# A minibinder against the helix and strands of All4664

The surface this binder covers on All4664, a protein from Cyanophyceae, consists of a helix near the start of the chain and the β-strands beside it. The binder is a 76-residue miniprotein with three helices.

Target sequence: MPITHQNLIEMMTYALVLSGNRVITSGATGTNSAAIKGAMRADPNLLTVILPQSLERQPQESRQQLEQVMHLVENPSNDNLSLAEASYLCNKEIVSRCQQLICFAFHDSRTLLQTCGDAEEQRKVVTLFYFD

Starting binder: MASPRLRRELVALARELMEAYLRDPDNLPEGVRLTKRLFKIAFRIMREEAGEGAEEIEKEERIYIAALDRLERRLQ

Modelled complex:
């Protein structure tokens, strides 16, 4: 993922949190890591991170960042699932808690498109940033 | 490092975008217009902070803005 893409996500999340929005993300990949960094710089109290599995299942670098998160939710009961299955359940939980979903789509990400579809079925507002 | 004015403008645009979609989720032309303005401010901040790296950021900016311009034209 390009460094400018990460910086863009970080700045957008920073601005969203400073404007008074609560942010929920999964913390699983670089896109989510950039969102966490932006939210933490603005107001850690408005950030919630919901993990697809336990914190122990996260790579070491991710664990260091996640240990700083004030509102961290783990899902250790999903440790026996594949990461793909656990992430799907986690994304459905995040969508259920949100009024708006912001998606950064690179290439044809099937998981992201499914999450956006789930949000629309639950009548959430979806903001999609599509990049060729 | 970036000017406080630019950061305040970024925050204001982020708020405006979220409010626009809450008021009318189907108003895609307004959403895209606000997104384009938001991205332009974000890229300006990145260029000011990058110094010698600004040329790569300008290249990326052109890609994102061109994609938004294409989408905006389709929604008109």
């Amino acid at each position: 993922m390009p460094i400018t893409h990460q910086n863009l996500i970080e700045m957008m999340t920073y601005a969203l949190v400073l404007s008074g929005n609560r942010v929920i993300t999964s913390g699983a990949t670089g896109t989510n890591s950039a969102a966490i960094k932006g939210a933490m710089r603005a107001d850690p109290n408005l950030l919630t991170v919901i993990l697809p599995q336990s914190l122990e299942r996260q790579p070491q670098e991710s664990r260091q960042q996640l240990e700083q998160v004030m509102h961290l939710v783990e899902n250790p009961s999903n440790d026996n699932l594949s990461l793909a299955e656990a992430s799907y359940l986690c994304n459905k939980e995040i969508v259920s808690r949100c009024q708006q979903l912001i998606c950064f789509a690179f290439h044809d990400s099937r998981t992201l498109l499914q999450t956006c579809g789930d949000a629309e079925e639950q009548r959430k507002v979806v903001t999609l940033f599509y990049f060729d | 490092m970036a000017s406080p004015r630019l950061r305040r403008e970024l925050v204001a645009l982020a708020r405006e975008l979220m409010e626009a979609y809450l008021r009318d989720p189907d108003n895609l032309p307004e959403g895209v217009r606000l997104t384009k303005r938001l991205f332009k401010i974000a890229f300006r901040i990145m260029r000011e902070e990058a110094g010698e790296g600004a040329e790569e950021i300008e290249k990326e900016e052109r890609i994102y803005i061109a994609a938004l311009d294409r989408l905006e034209r389709r929604l008109q």

All structures and binding effects here are computed, not measured. In each round, a script mutates the running best binder, and the variant is compared with it.

## Along the target helix

Round 1 combines L38M and E60F. Binder Leu38 rests against target Met12, and Glu60 against target Thr4. What does the pair do to binding?

Prediction: It strengthens binding greatly, and both mutations carry forward. The pose shifts, with Met38 also reaching target Leu16 and Phe60 covering target Pro2, Thr4 and His5. Broader nonpolar contact may help, though neither mutation is tested alone.

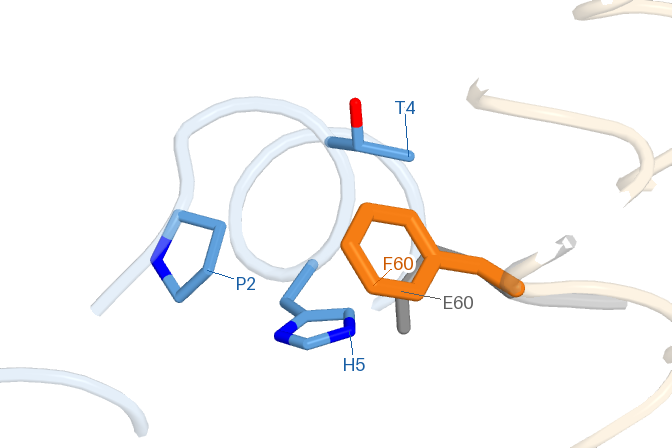
E60F beside target Pro2, Thr4 and His5, with the old side chain gray, the new one orange and target residues blue. These views use one predicted model apiece and draw its polar contacts as dashes; the text follows the consensus of the predictions, so the two can differ.

Round 2 tries A42V and F60V. Binder Ala42 only grazes target Leu8, Met11 and Met12, while Phe60 covers the start of that helix. What outcome is expected?

Prediction: Probably unchanged binding, so the running best stays. Val42 fits against all three residues, but Val60 gives up target Pro2. The effects may cancel, or both may be small.

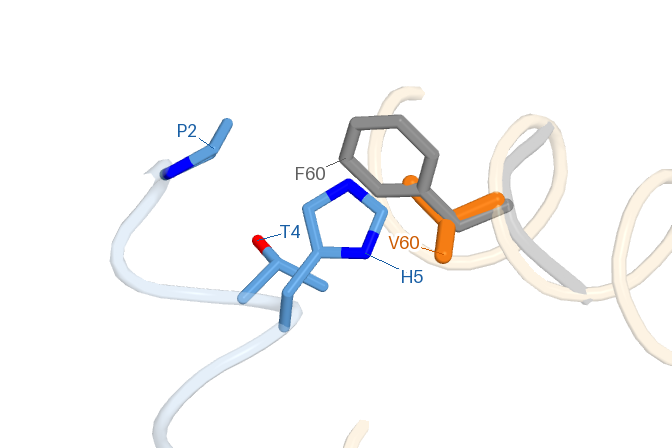
F60V near target Pro2, Thr4 and His5.

## The strands and neighboring loops

Round 3 makes Y64R. Binder Tyr64 nestles among target His5, Leu8, Phe104, Phe129 and Phe131. Does this variant gain or lose affinity?

Prediction: It loses a great deal, and no reliable bound arrangement emerges. A flexible, charged arginine is probably a poor substitute for a ring in this largely aromatic pocket.

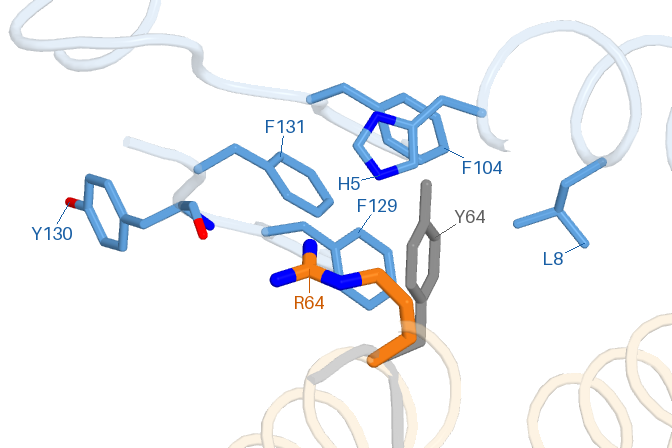
Y64R overlaid on the earlier pose, among target His5, Leu8, Phe104, Phe129 and Phe131.

Round 4 pairs L28K with A67V. Binder Leu28 touches target Val125, and Ala67 touches target Phe129. Briefly: what happens to binding?

Prediction: It improves, and both mutations are kept. Lys28 retains the Val125 contact and hydrogen-bonds to the backbone of target Arg123, while Val67 puts a larger side chain against Phe129. Either could explain the gain.

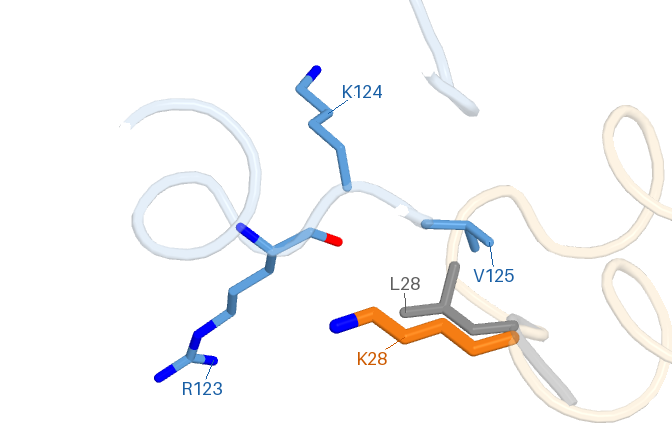
L28K beside target Arg123, Lys124 and Val125.

Round 5 makes G31S, where binder Gly31 just brushes target Gln100. Is binding lost?

Prediction: No, it is preserved, without displacing the running best. Ser31 merely skims target Val125. Binder Tyr21 loses its hydrogen bond to Gln100, suggesting that bond is dispensable.

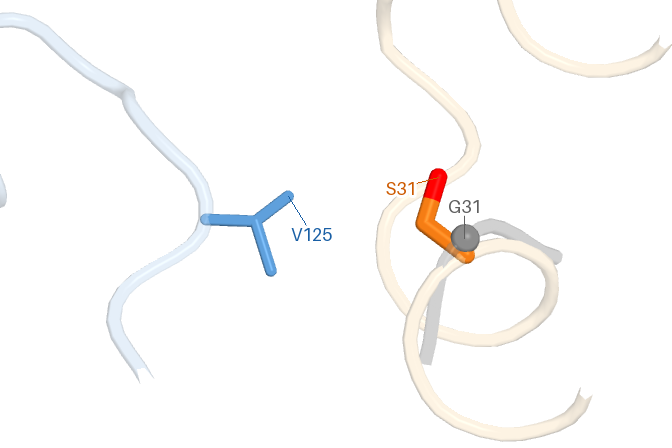
G31S near target Val125.

Round 6 tries P25M in a binder loop, where the proline sits at the fringe of target Gln99. Does the variant bind more tightly?

Prediction: No, binding is essentially unchanged, and proline stays. Met25 settles against Gln99 as binder Tyr21 lets go of it, perhaps an even trade.

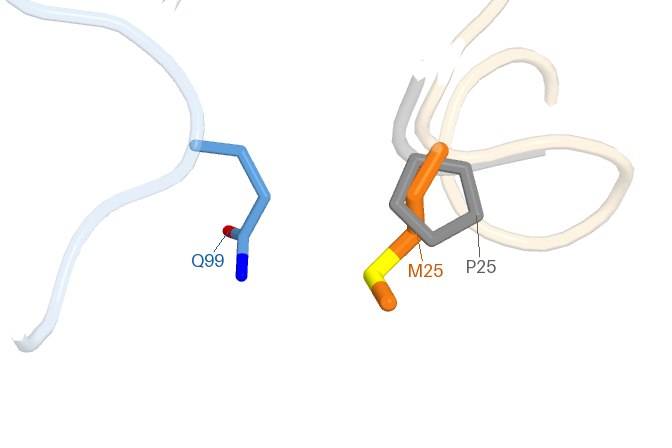
P25M beside target Gln99.

## Both ends of the target helix

Round 7 combines R7H and R15N. Binder Arg7 has a glancing contact with target Met11, as does Arg15 with target Ser19. What does this do to binding?

Prediction: Nothing notable, and neither is kept. His7 finds no stable partner, and Asn15 only brushes Ser19. Both arginine side chains seem peripheral.

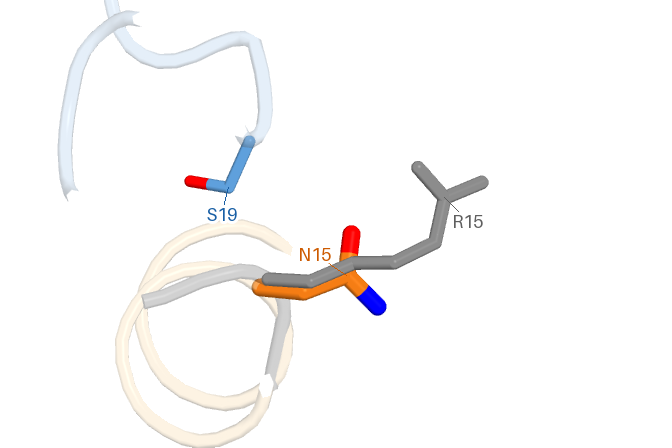
R15N near target Ser19.

Round 8 brings A14M and M46A. Binder Ala14 lies against target Ala15 and Leu16, with backbone hydrogen bonds to target Ser19 and Asn21. Binder Met46 covers target Thr4, Leu8 and Met11. What outcome is expected?

Prediction: Probably much weaker binding, with no dependable pose. Methionine may crowd position 14, alanine may leave a hollow at 46, or both.

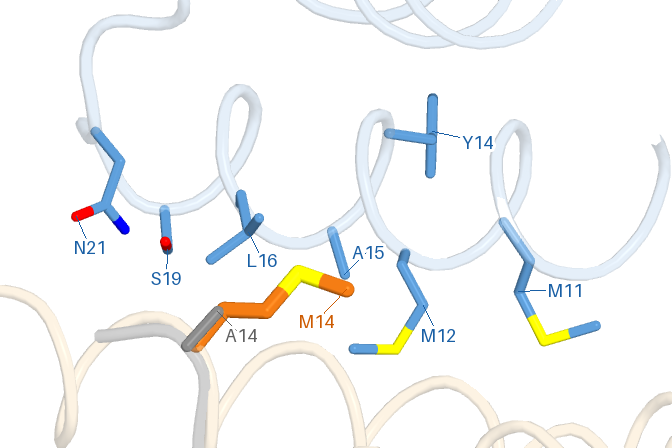
A14M overlaid on the earlier pose, near target Ala15, Leu16, Ser19 and Asn21.

Round 9 makes F43L, where binder Phe43 leans on target Leu8. Is affinity gained or lost?

Prediction: Neither, so phenylalanine remains. Leu43 keeps the contact, suggesting that it needs nonpolar bulk but not necessarily a ring.

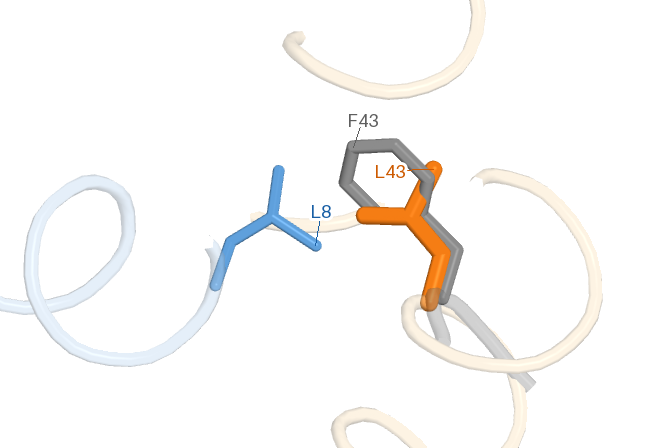
F43L against target Leu8.

Round 10 pairs L10A with F43Y. Binder Leu10 spans target Met11 and Ala15, and Phe43 meets target Leu8. In short, how does binding fare?

Prediction: It is badly impaired, and the complex cannot be modelled with confidence. Alanine removes hydrophobic bulk, while tyrosine may bury a hydroxyl without a partner. Either could be responsible.

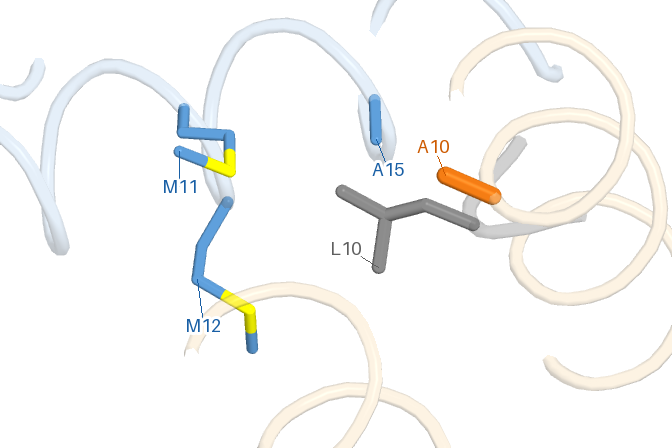
L10A overlaid on the earlier pose, beside target Met11, Met12 and Ala15.

## Where helix meets strand

Round 11 tries F39D and L68I. Binder Phe39 bridges target Leu8, Met12 and Phe129, and Leu68 also touches Phe129. Is binding lost?

Prediction: Yes, it declines sharply. Asp39 retains only Phe129, while Ile68 spreads along target Leu128, Phe129 and Tyr130. A short, charged residue in this oily patch is the likelier cause, though it is not tested separately.

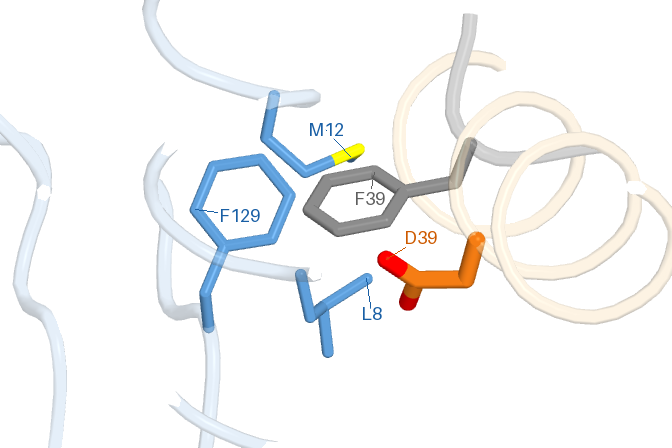
F39D among target Leu8, Met12 and Phe129.

## The edges of the helical face

Round 12 makes A14G, removing the binder methyl group that meets target Ala15 and Leu16. Does this variant bind more tightly?

Prediction: Yes, and it becomes the running best. Gly14 sheds those contacts but keeps the backbone hydrogen bonds to target Ser19 and Asn21. Space may be so tight here that even a methyl gets in the way, which would also fit round 8.

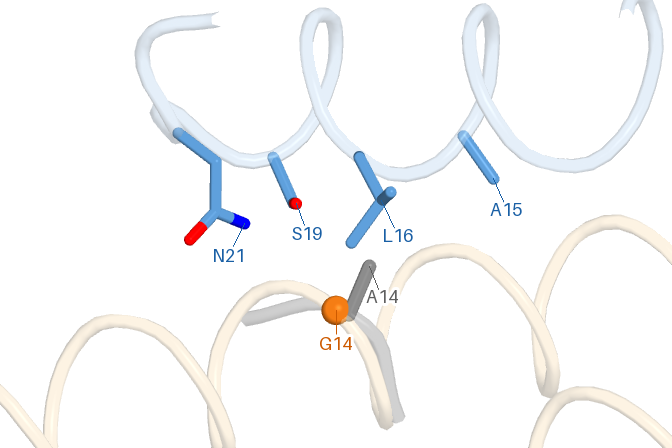
A14G beside target Ala15, Leu16, Ser19 and Asn21.

Round 13 combines L17E and F60Y. Binder Leu17 skims target Leu16 and Gln100, and Phe60 by now only grazes target Thr4. What happens to binding?

Prediction: It weakens greatly. Glu17 makes no lasting target contact, Tyr60 lies against target Leu8, and binder Tyr21 loses its hold on target Gln100. These changes do not clearly explain so large a drop.

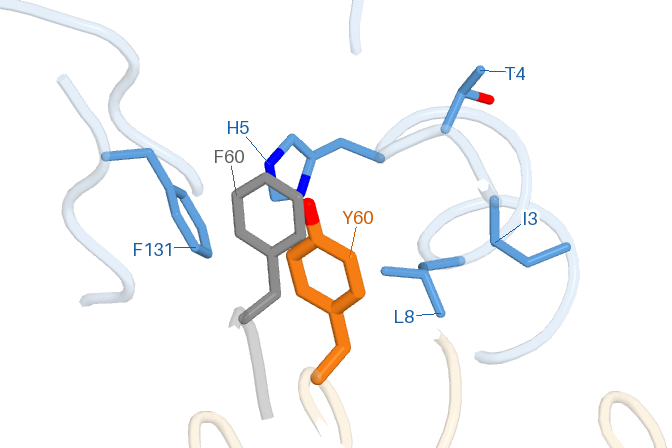
F60Y near target Thr4, His5, Leu8 and Phe131.

Round 14 brings V11H and V32F. Binder Val11 sits against target Ala15, Leu18 and Ser19, while Val32 hardly reaches target Val125. What should we expect?

Prediction: Probably greatly diminished binding. His11 trades its packing for a hydrogen bond to the Leu18 backbone, and Phe32 meets target Thr127. Backbone hydrogen bonds from binder Gly14 to target Asn21 and binder Arg15 to target Ser19 disappear, so the added bulk may disturb a close fit.

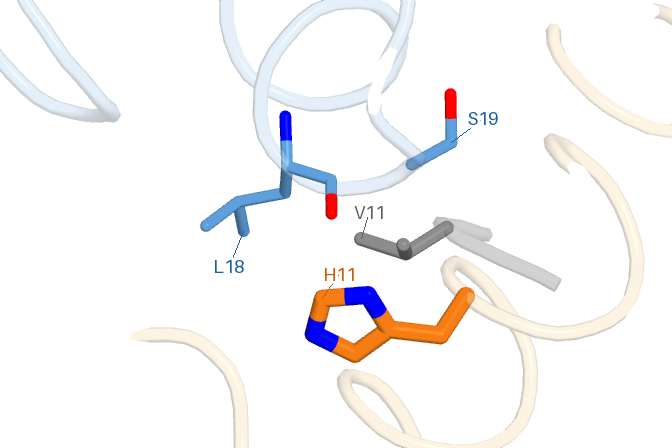
V11H beside target Leu18 and Ser19, with the old binder overlaid on the new pose.

Round 15 makes R7S, shortening the binder arginine that brushes target Met11. Does affinity rise or fall?

Prediction: Neither, and the running best stands. Ser7 has no persistent target contact, again suggesting that this position matters little.

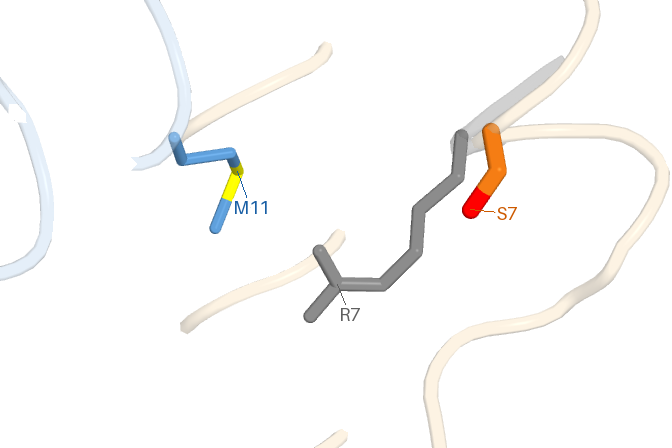
R7S near target Met11.

Round 16 tries R7S together with F60E. The old side chains lightly touch target Met11 and Thr4, respectively. Briefly: any effect on binding?

Prediction: None of note, and neither is kept. Ser7 stays disengaged, and Glu60 rests on Thr4. Since R7S alone is neutral, the ring at 60 seems unnecessary here, hinting that L38M may have mattered more in round 1.

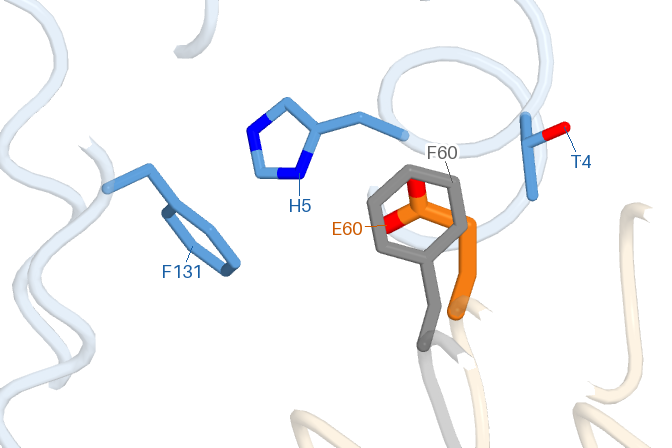
F60E near target Thr4, His5 and Phe131.

Round 17 pairs M18R with G31A. Binder Met18 lies along target Gly20 and Asn21, and Gly31 is at the margin of target Gln100. Is binding lost?

Prediction: No, it improves, and both mutations are kept. Arg18 preserves the loop contacts and adds a hydrogen bond to the Gly20 backbone. Ala31 only skims target Val125 but may steady its own helix, so the credit cannot be assigned.

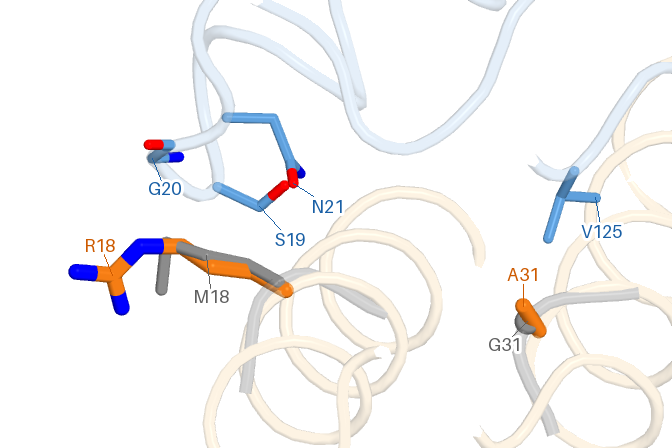
M18R and G31A near target Ser19, Gly20, Asn21 and Val125.

## What this surface wants

The best design overall carries A14G, M18R, L28K, G31A, L38M, E60F and A67V, and is predicted to bind far better than the starting binder.

Final binder: MASPRLRRELVALGRELREAYLRDPDNKPEAVRLTKRMFKIAFRIMREEAGEGAEEIEKFERIYIAVLDRLERRLQ

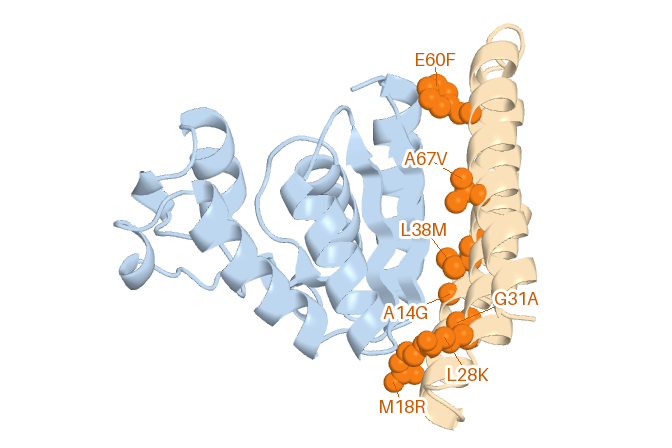
The final complex, with the target pale blue, the binder pale orange and mutated side chains as orange spheres.

The predictions favor a hydrophobic center. Binder Leu10, Val11, Met38, Phe39 and Met46 cover the target helix, with phenylalanine or leucine at 43. Binder Tyr64 occupies the aromatic pocket, and Val67 and Leu68 meet target Phe129. Tyr64 has the most direct support, since the others are changed only in pairs.

At the rim, the predictions favor glycine at binder position 14, where the backbone approaches the end of the target helix. Long, basic residues at 18 and 28 reach the backbone of target Gly20 and Arg123, although each arrives with a second mutation. Binder positions 7, 15 and 25 appear tolerant, and 60 seems to accept phenylalanine, valine or glutamate.

The modelled losses argue against arginine at binder position 64 and, less certainly, against charge at 17 or 39, tyrosine at 43 or 60, alanine at 10 or 46, and extra bulk at 11, 14 or 32.